The starting design is a 78-residue minibinder that lays three of its β-strands against a bacterial cyclase, across a surface made of helix, loop and strand.

Target sequence: MVRMFVRHKVNDYAAWRKAYDDFEATRASLGASGHGVFRAADDPNDVTAWHDFDSLEKAQAFAGSDELRDAMGNAGVASPPDIWFTNPA

Starting binder sequence: GVYEVEFLDEDGNIITLEFDDDTNTYKASSPNGGPVKFWYFEIEGFLAFVVIYKNDDDNLRTKSFKIPLSELEKYRIQ

Predicted starting complex, target first:
């Protein structure tokens, strides 16, 4: 199991969160499970989220998917996302 | 169109990213011969990139950056 993290700025958290929540079925169809959403303590528009995948290959395929690319463009993401992959400790 | 974008890694290698946004095809290379994979996203006014590559010590690295869409034609190679 691999946990993928994504961090980026957003223009409007409420609008972004609605788009994020609406994307859940698509994330699941692409192999994502679980979620967490966090707002930076010193900047509530600096958002970090995570999702789990069965493998690094699946996590990378999701990160590079057309579906995620279109969702990012439509959700009001305001900075290039930082994306990284972790193994359970 | 076919575009080429480059960046310099921590070892001084010029990492080359080539893509065709009409066909969604990707090519990338590092002078050290290590694998390079990348994705890009359109965000308002920019094209955002996420790159995964290996450095000279074979350690996995990630890089994120953006270019203005108004400047995208400067990167066209075909």
């Amino acid at each position: 199991m691999v946990r993928m993290f994504v961090r980026h700025k957003v223009n409007d958290y409420a609008a972004w969160r609605k788009a994020y929540d609406d994307f859940e079925a698509t994330r699941a169809s692409l192999g994502a499970s679980g979620h967490g959403v966090f707002r930076a303590a010193d900047d509530p528009n600096d958002v970090t989220a995570w999702h789990d995948f069965d493998s690094l290959e699946k996590a990378q395929a999701f990160a590079g998917s057309d579906e995620l690319r279109d969702a990012m463009g439509n959700a009001g993401v305001a900075s290039p996302p930082d994306i990284w992959f972790t193994n359970p400790a | 169109g076919v575009y080429e974008v480059e960046f310099l890694d921590e070892d001084g290698n010029i990492i080359t990213l080539e893509f065709d946004d009409d066909t969604n095809t990707y090519k990338a290379s590092s002078p050290n011969g290590g694998p390079v994979k990348f994705w890009y996203f359109e965000i308002e006014g920019f094209l955002a990139f996420v790159v995964i590559y290996k450095n000279d010590d074979d350690n996995l690295r990630t890089k994120s950056f953006k270019i203005p869409l108004s400047e995208l034609e400067k990167y066209r190679i075909q």

On the binder's fourth strand, Trp39 rests against target Ala63 and Gly64, Phe41 against target Arg69 and Pro81, and Ile43 against target Val77 and Ser79. From the fifth strand, Ala48 meets target Pro80 and Ile52 meets target Phe85. On the sixth, Lys66 also leans on target Pro80, while Ser64 hydrogen bonds to the backbone of target Pro81.

All structures and outcomes here come from a structure prediction model, so real binding may differ. Each round makes substitutions in the working design, the best binder up to that point.

Problem: What does Ser64→Arg do on the binder's sixth strand?

Solution: It is predicted to be harmful. Serine's hydrogen bond to target Pro81 goes, and the binder can no longer be placed reliably. Arginine may be too long to serve a backbone partner so close by.

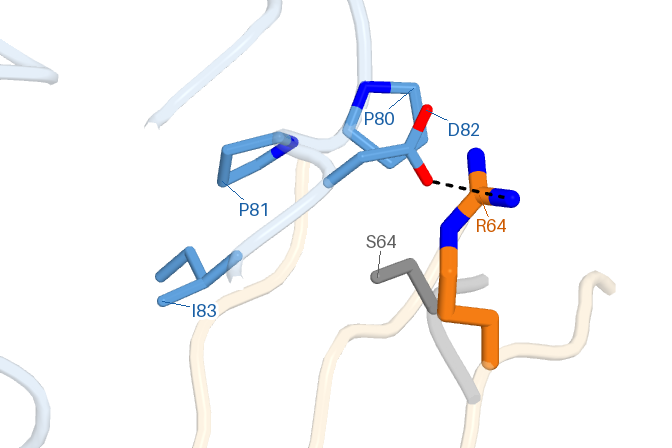
Ser64→Arg, with the old side chain in gray, the new one in orange, and target Pro80, Pro81, Asp82 and Ile83 in blue. Throughout, dashed lines are the polar contacts of just the one model drawn; the text goes by what most predictions agree on, which may be fewer bonds.

Problem: How does Ser64→Ile fare at the same position?

Solution: This variant comes out behind in the prediction. Isoleucine is branched and hydrophobic, with no hydroxyl to offer the backbone of target Pro81, and the binder's placement becomes uncertain.

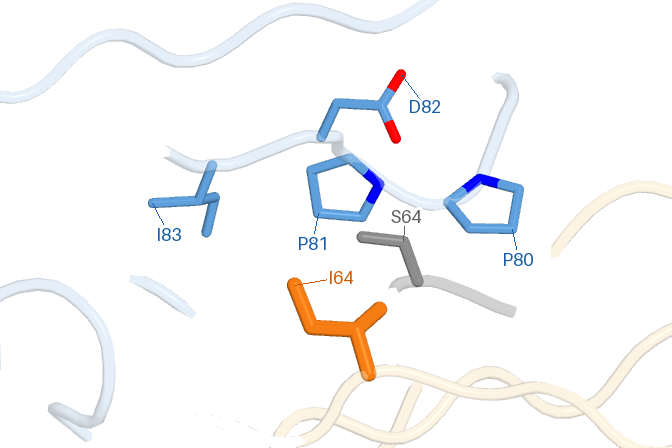
Ser64→Ile beside target Pro80 through Ile83.

Problem: What about the smaller side chain of Ser64→Ala?

Solution: It is also predicted to be harmful, and leaves no dependable pose. Alanine is essentially serine without its hydroxyl, which suggests that the bond to target Pro81 matters even when crowding is not an issue.

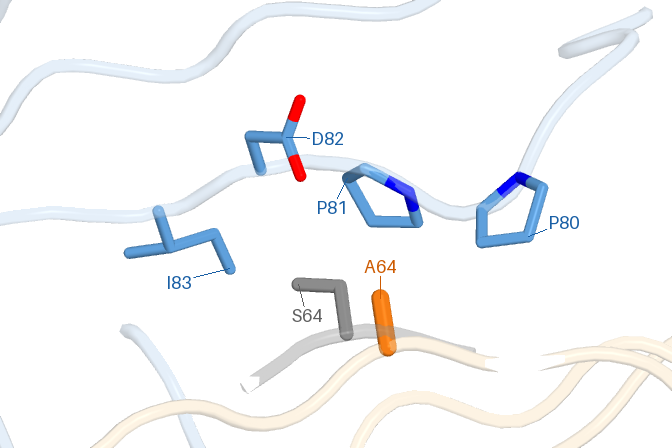
Ser64→Ala with target Pro80 through Ile83.

Problem: What follows from Thr25→Arg on the third strand?

Solution: The substitution is predicted to be harmless but brings no gain, so threonine stays. Neither side chain keeps in touch with the target, which probably leaves the added charge without a partner.

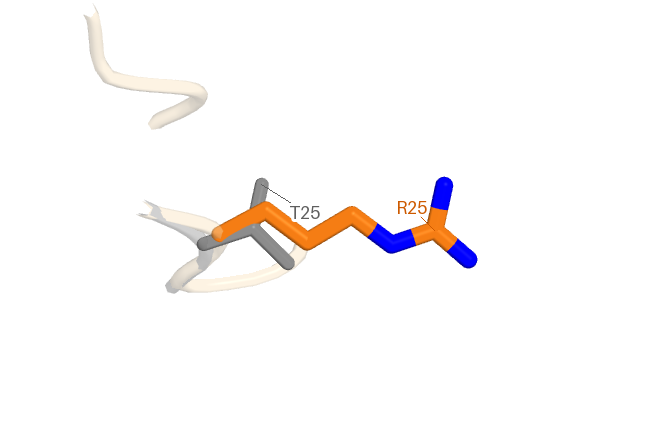
Thr25→Arg, with the old binder laid onto the new pose and no target residue near enough to draw.

Problem: How does Ser64→Trp compare with the working design?

Solution: It comes out behind, and the prediction settles on no clear arrangement. A bulky indole ring seems unable to stand in for the small hydroxyl that bonds to target Pro81.

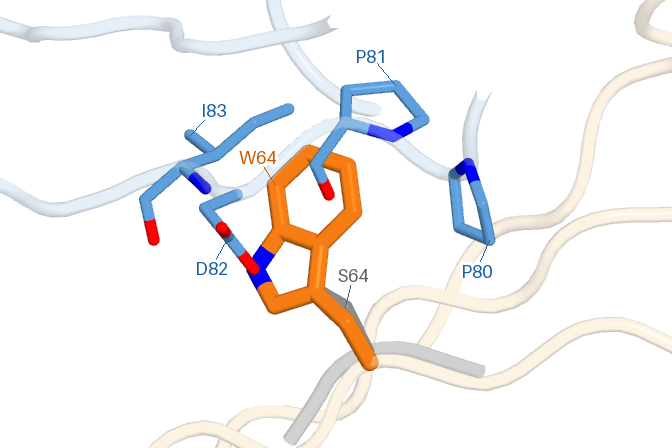
Ser64→Trp laid onto the earlier design's pose, beside target Pro80 through Ile83.

Problem: What happens with Asn24→Asp/Asp57→Ser, on the third strand and in a loop respectively?

Solution: The pair comes out far ahead in the prediction and enters the working design. Binder position 24 only grazes target Arg69 before and after, and position 57 has no lasting contact in either form. Elsewhere, binder Trp39 trades its packing against target Ala63 for Leu68 and Met72. A negative aspartate near a positive arginine could help, as could the tryptophan's new hydrophobic neighbors, but neither substitution can be credited alone.

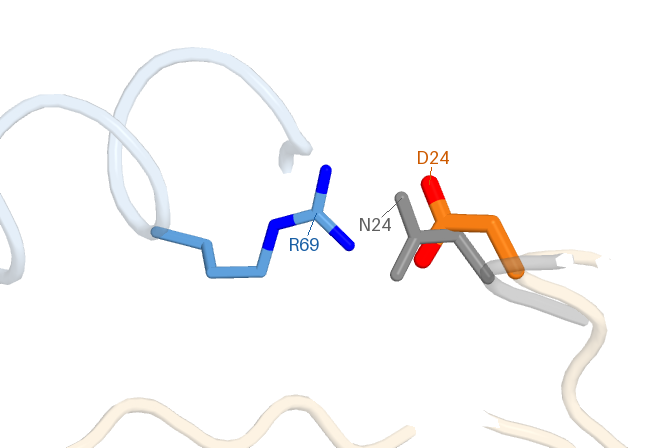
Asn24→Asp near target Arg69, with the old binder laid onto the new pose.

Problem: What is the effect of Phe49→Ser/Ser64→Lys, on the fifth and sixth strands?

Solution: Together they are predicted to be very harmful. Beforehand, binder Phe49 brushes target Pro80, while binder Ser64 sits against that proline and bonds to target Pro81. Afterward there is no trustworthy pose. Losing Ser64 is a plausible cause, though removing the phenylalanine may contribute.

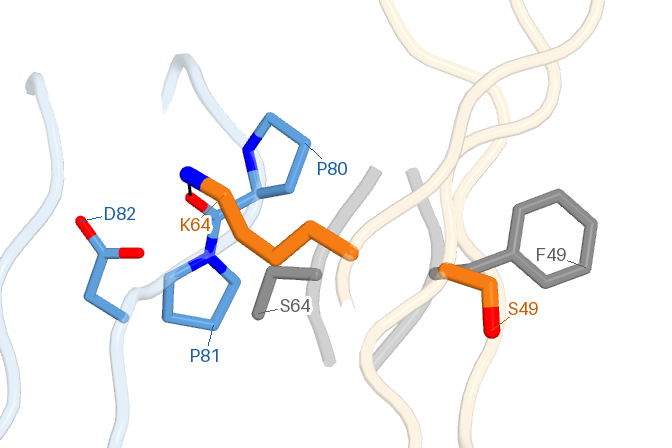
Phe49→Ser/Ser64→Lys with target Pro80, Pro81 and Asp82.

Problem: Where does Tyr26→Trp, on the third strand, leave the design?

Solution: It falls behind in the prediction. Tyrosine hydrogen bonds to target Arg69, whereas tryptophan merely lies against it, and binder Leu60 also loses touch with target Leu56. A polar interaction may be worth more here than a larger ring.

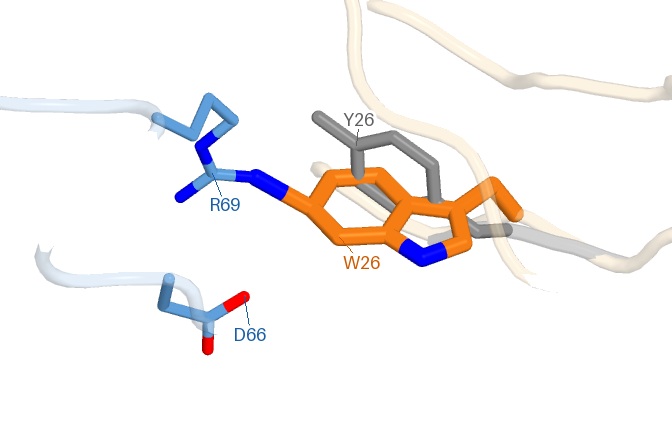
Tyr26→Trp beside target Asp66 and Arg69.

Problem: What comes of Lys37→Val/Phe65→Arg, on the fourth and sixth strands?

Solution: The prediction puts this variant far behind. Binder Lys37 lies against target Gly64 and bonds to its backbone, and binder Phe65 lightly touches target Pro80, but the variant cannot be placed with confidence. Valine cannot make lysine's side-chain hydrogen bond, and the arginine might disturb its own strand; their effects cannot be separated.

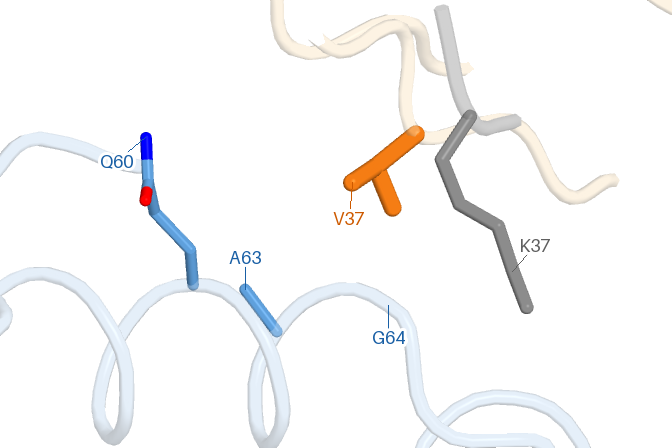
Lys37→Val with target Gln60, Ala63 and Gly64.

Problem: What does Phe7→Val do on the first strand?

Solution: It is predicted to be helpful and is carried forward. Neither residue makes a steady contact with the target, so the contacts do not explain the gain.

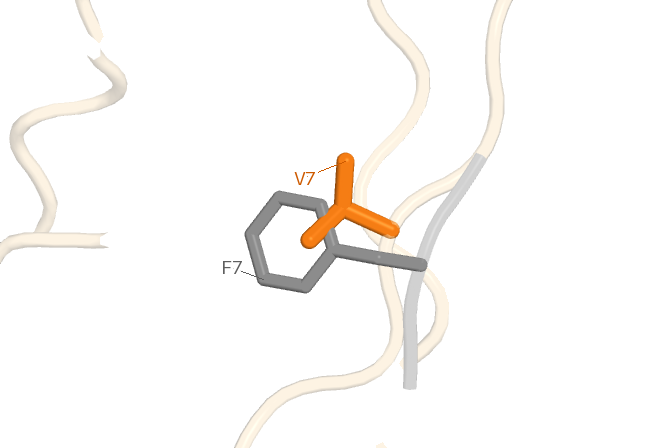
Phe7→Val, with no target residue close enough to show.

Problem: How does Leu60→Met fare on the sixth strand?

Solution: Methionine comes out behind in the prediction. Leucine nestles against target Leu56, Gln60 and Phe85, while methionine keeps only the latter two. Both are hydrophobic, but the branched shape appears to fit better between this target helix and strand.

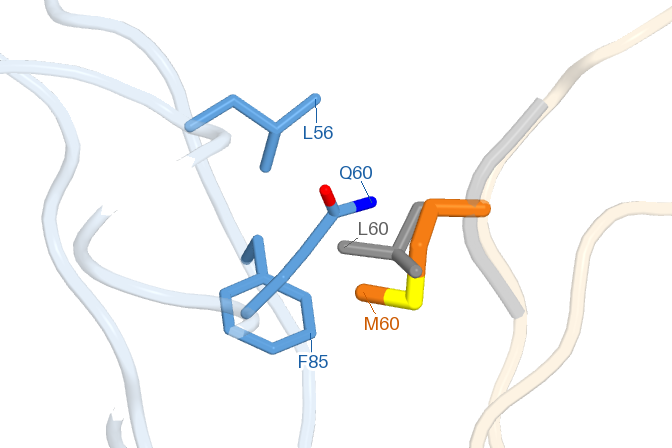
Leu60→Met among target Leu56, Gln60 and Phe85.

Problem: What about Ser64→Tyr, which exchanges one hydroxyl-bearing residue for another?

Solution: The exchange is predicted to be very harmful. Serine's fit against target Pro80 and its bond to target Pro81 give way to an unreliable pose. Tyrosine carries its hydroxyl at the far end of a ring, probably too far out to make the same bond.

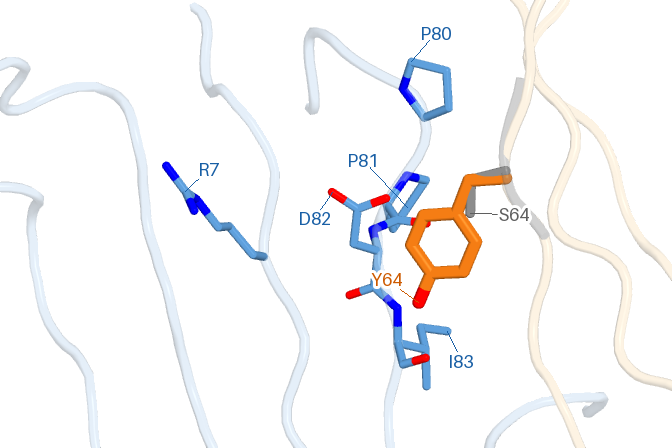
Ser64→Tyr laid onto the earlier design's pose, with target Arg7 and Pro80 through Ile83.

Problem: What happens when Trp39→Tyr/Ser64→Ala alters the fourth and sixth strands?

Solution: The combination lands behind in the prediction. Tyrosine preserves tryptophan's hydrogen bond to the backbone of target Ala63 and its packing against target Gly64 and Arg69, but loses target Leu68 and Met72. Alanine still touches target Pro80 but makes no bond to Pro81. Either loss could account for the result.

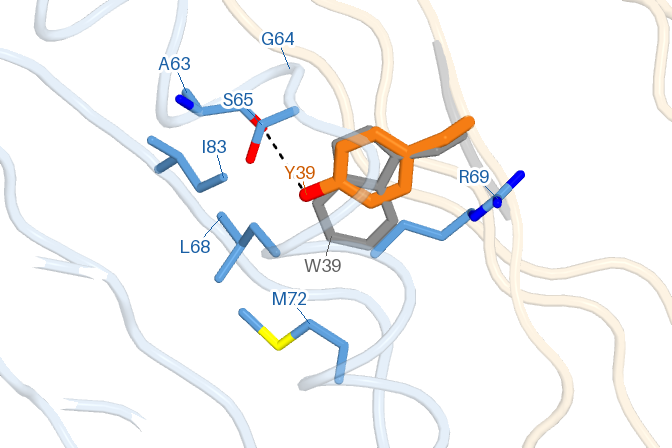
Trp39→Tyr with target residues including Ala63, Gly64, Leu68, Arg69 and Met72.

Problem: What is the effect of Tyr26→Arg on the third strand?

Solution: Arginine comes out ahead in the prediction and joins the working design. Tyrosine's bond and packing with target Arg69 are replaced by a salt bridge to target Asp66, and the backbone of binder Tyr40 gains a hydrogen bond to target Arg69. These gains seem to outweigh the cost of putting a positive charge near that target arginine.

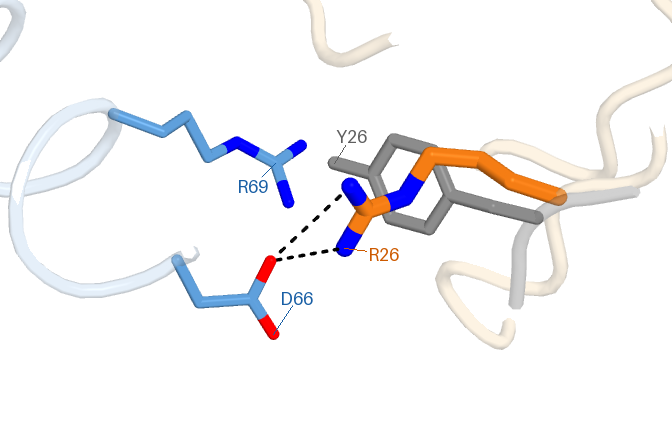
Tyr26→Arg beside target Asp66 and Arg69.

Problem: How does Val2→Ile, on the first strand, compare?

Solution: It comes out about level in the prediction and is not kept. The side chain grows by one carbon, but neither version has a persistent contact with the target.

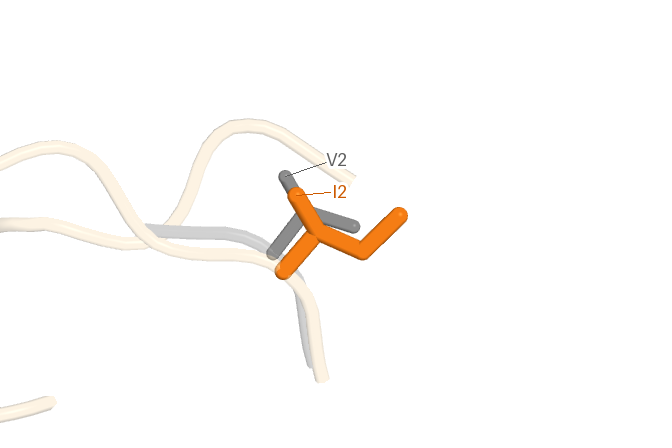
Val2→Ile, with no target residue in drawing range.

Problem: What follows from Arg26→His on the third strand?

Solution: This is predicted to be very harmful. The salt bridge to target Asp66 disappears, leaving only a glancing contact with target Arg69. Histidine is shorter and mostly uncharged, and apparently makes neither arginine's polar contact nor tyrosine's.

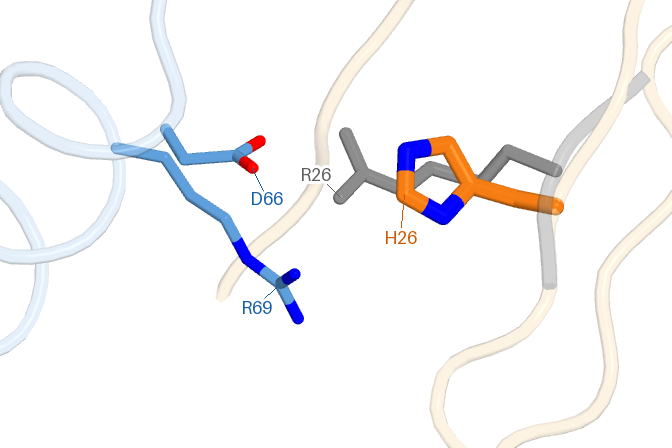
Arg26→His with target Asp66 and Arg69.

Problem: What does Lys54→Phe do on the fifth strand?

Solution: It is predicted to be harmless, with no clear benefit, so lysine remains. Phenylalanine settles against target Gln60, which lysine hardly reaches. Extra hydrophobic contact with a polar glutamine may simply be worth little.

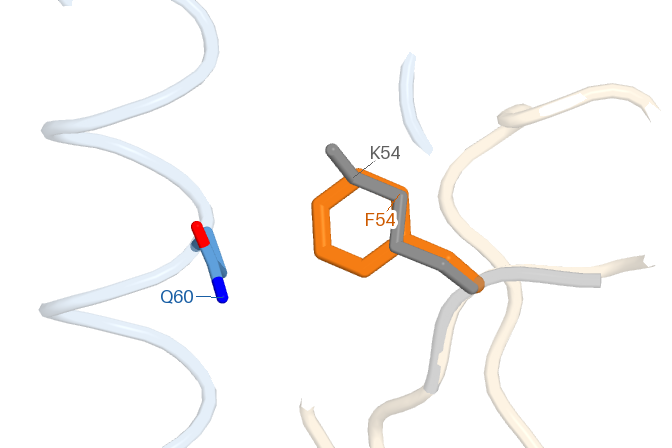
Lys54→Phe next to target Gln60.

Problem: What comes of Gly1→Met, in the loop at the binder's N-terminus?

Solution: The prediction is essentially unchanged, and glycine stays. Neither residue engages the target consistently, so the added side chain probably has little to contribute.

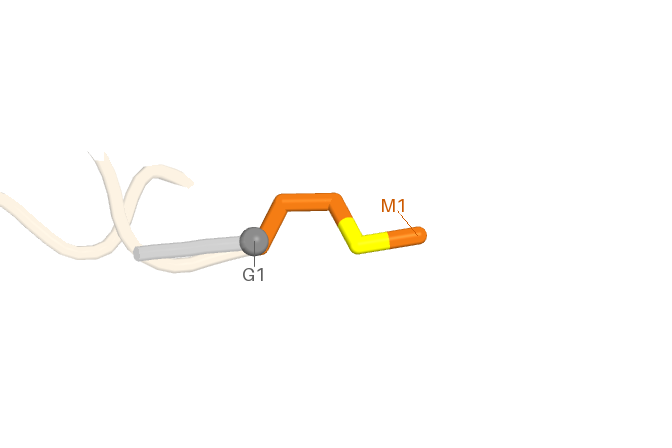
Gly1→Met, with no target residue near enough to include.

The best design overall carries Phe7→Val/Asn24→Asp/Tyr26→Arg/Asp57→Ser. It comes out far ahead of the start in the prediction, with a confidently modelled interface.

Final binder sequence: GVYEVEVLDEDGNIITLEFDDDTDTRKASSPNGGPVKFWYFEIEGFLAFVVIYKNDSDNLRTKSFKIPLSELEKYRIQ

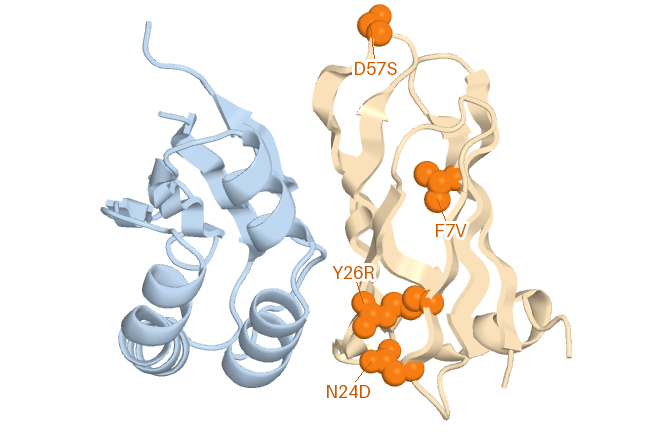
The whole final complex, with the target in pale blue, the binder in pale orange and the side chains that differ from the start as orange spheres.

Against this target, the predictions favor a sheet that combines hydrophobic packing with well-placed polar groups. Binder Trp39 supplies a large ring that reaches target Leu68 and Met72, and binder Leu60 suits target Leu56, Gln60 and Phe85 better than methionine does. Binder Phe41, Ile43, Ala48 and Val50 cover the target loop from Val77 to Pro81, and binder Thr62 bonds to the backbone of target Ile83, though none of these five is varied here.

At the target's charged helix, the predictions favor opposite charges: binder Arg26 pairs with target Asp66, and binder Asp24, introduced only alongside Ser57, forms a salt bridge with target Arg69 in the final model. Away from the interface, they prefer valine to phenylalanine at binder position 7. Most consistently, they favor a small hydrogen bond donor, serine, at binder position 64, facing the backbone of target Pro81. They argue against replacing that serine, against tryptophan or histidine at binder position 26, and against the Lys37→Val/Phe65→Arg pair.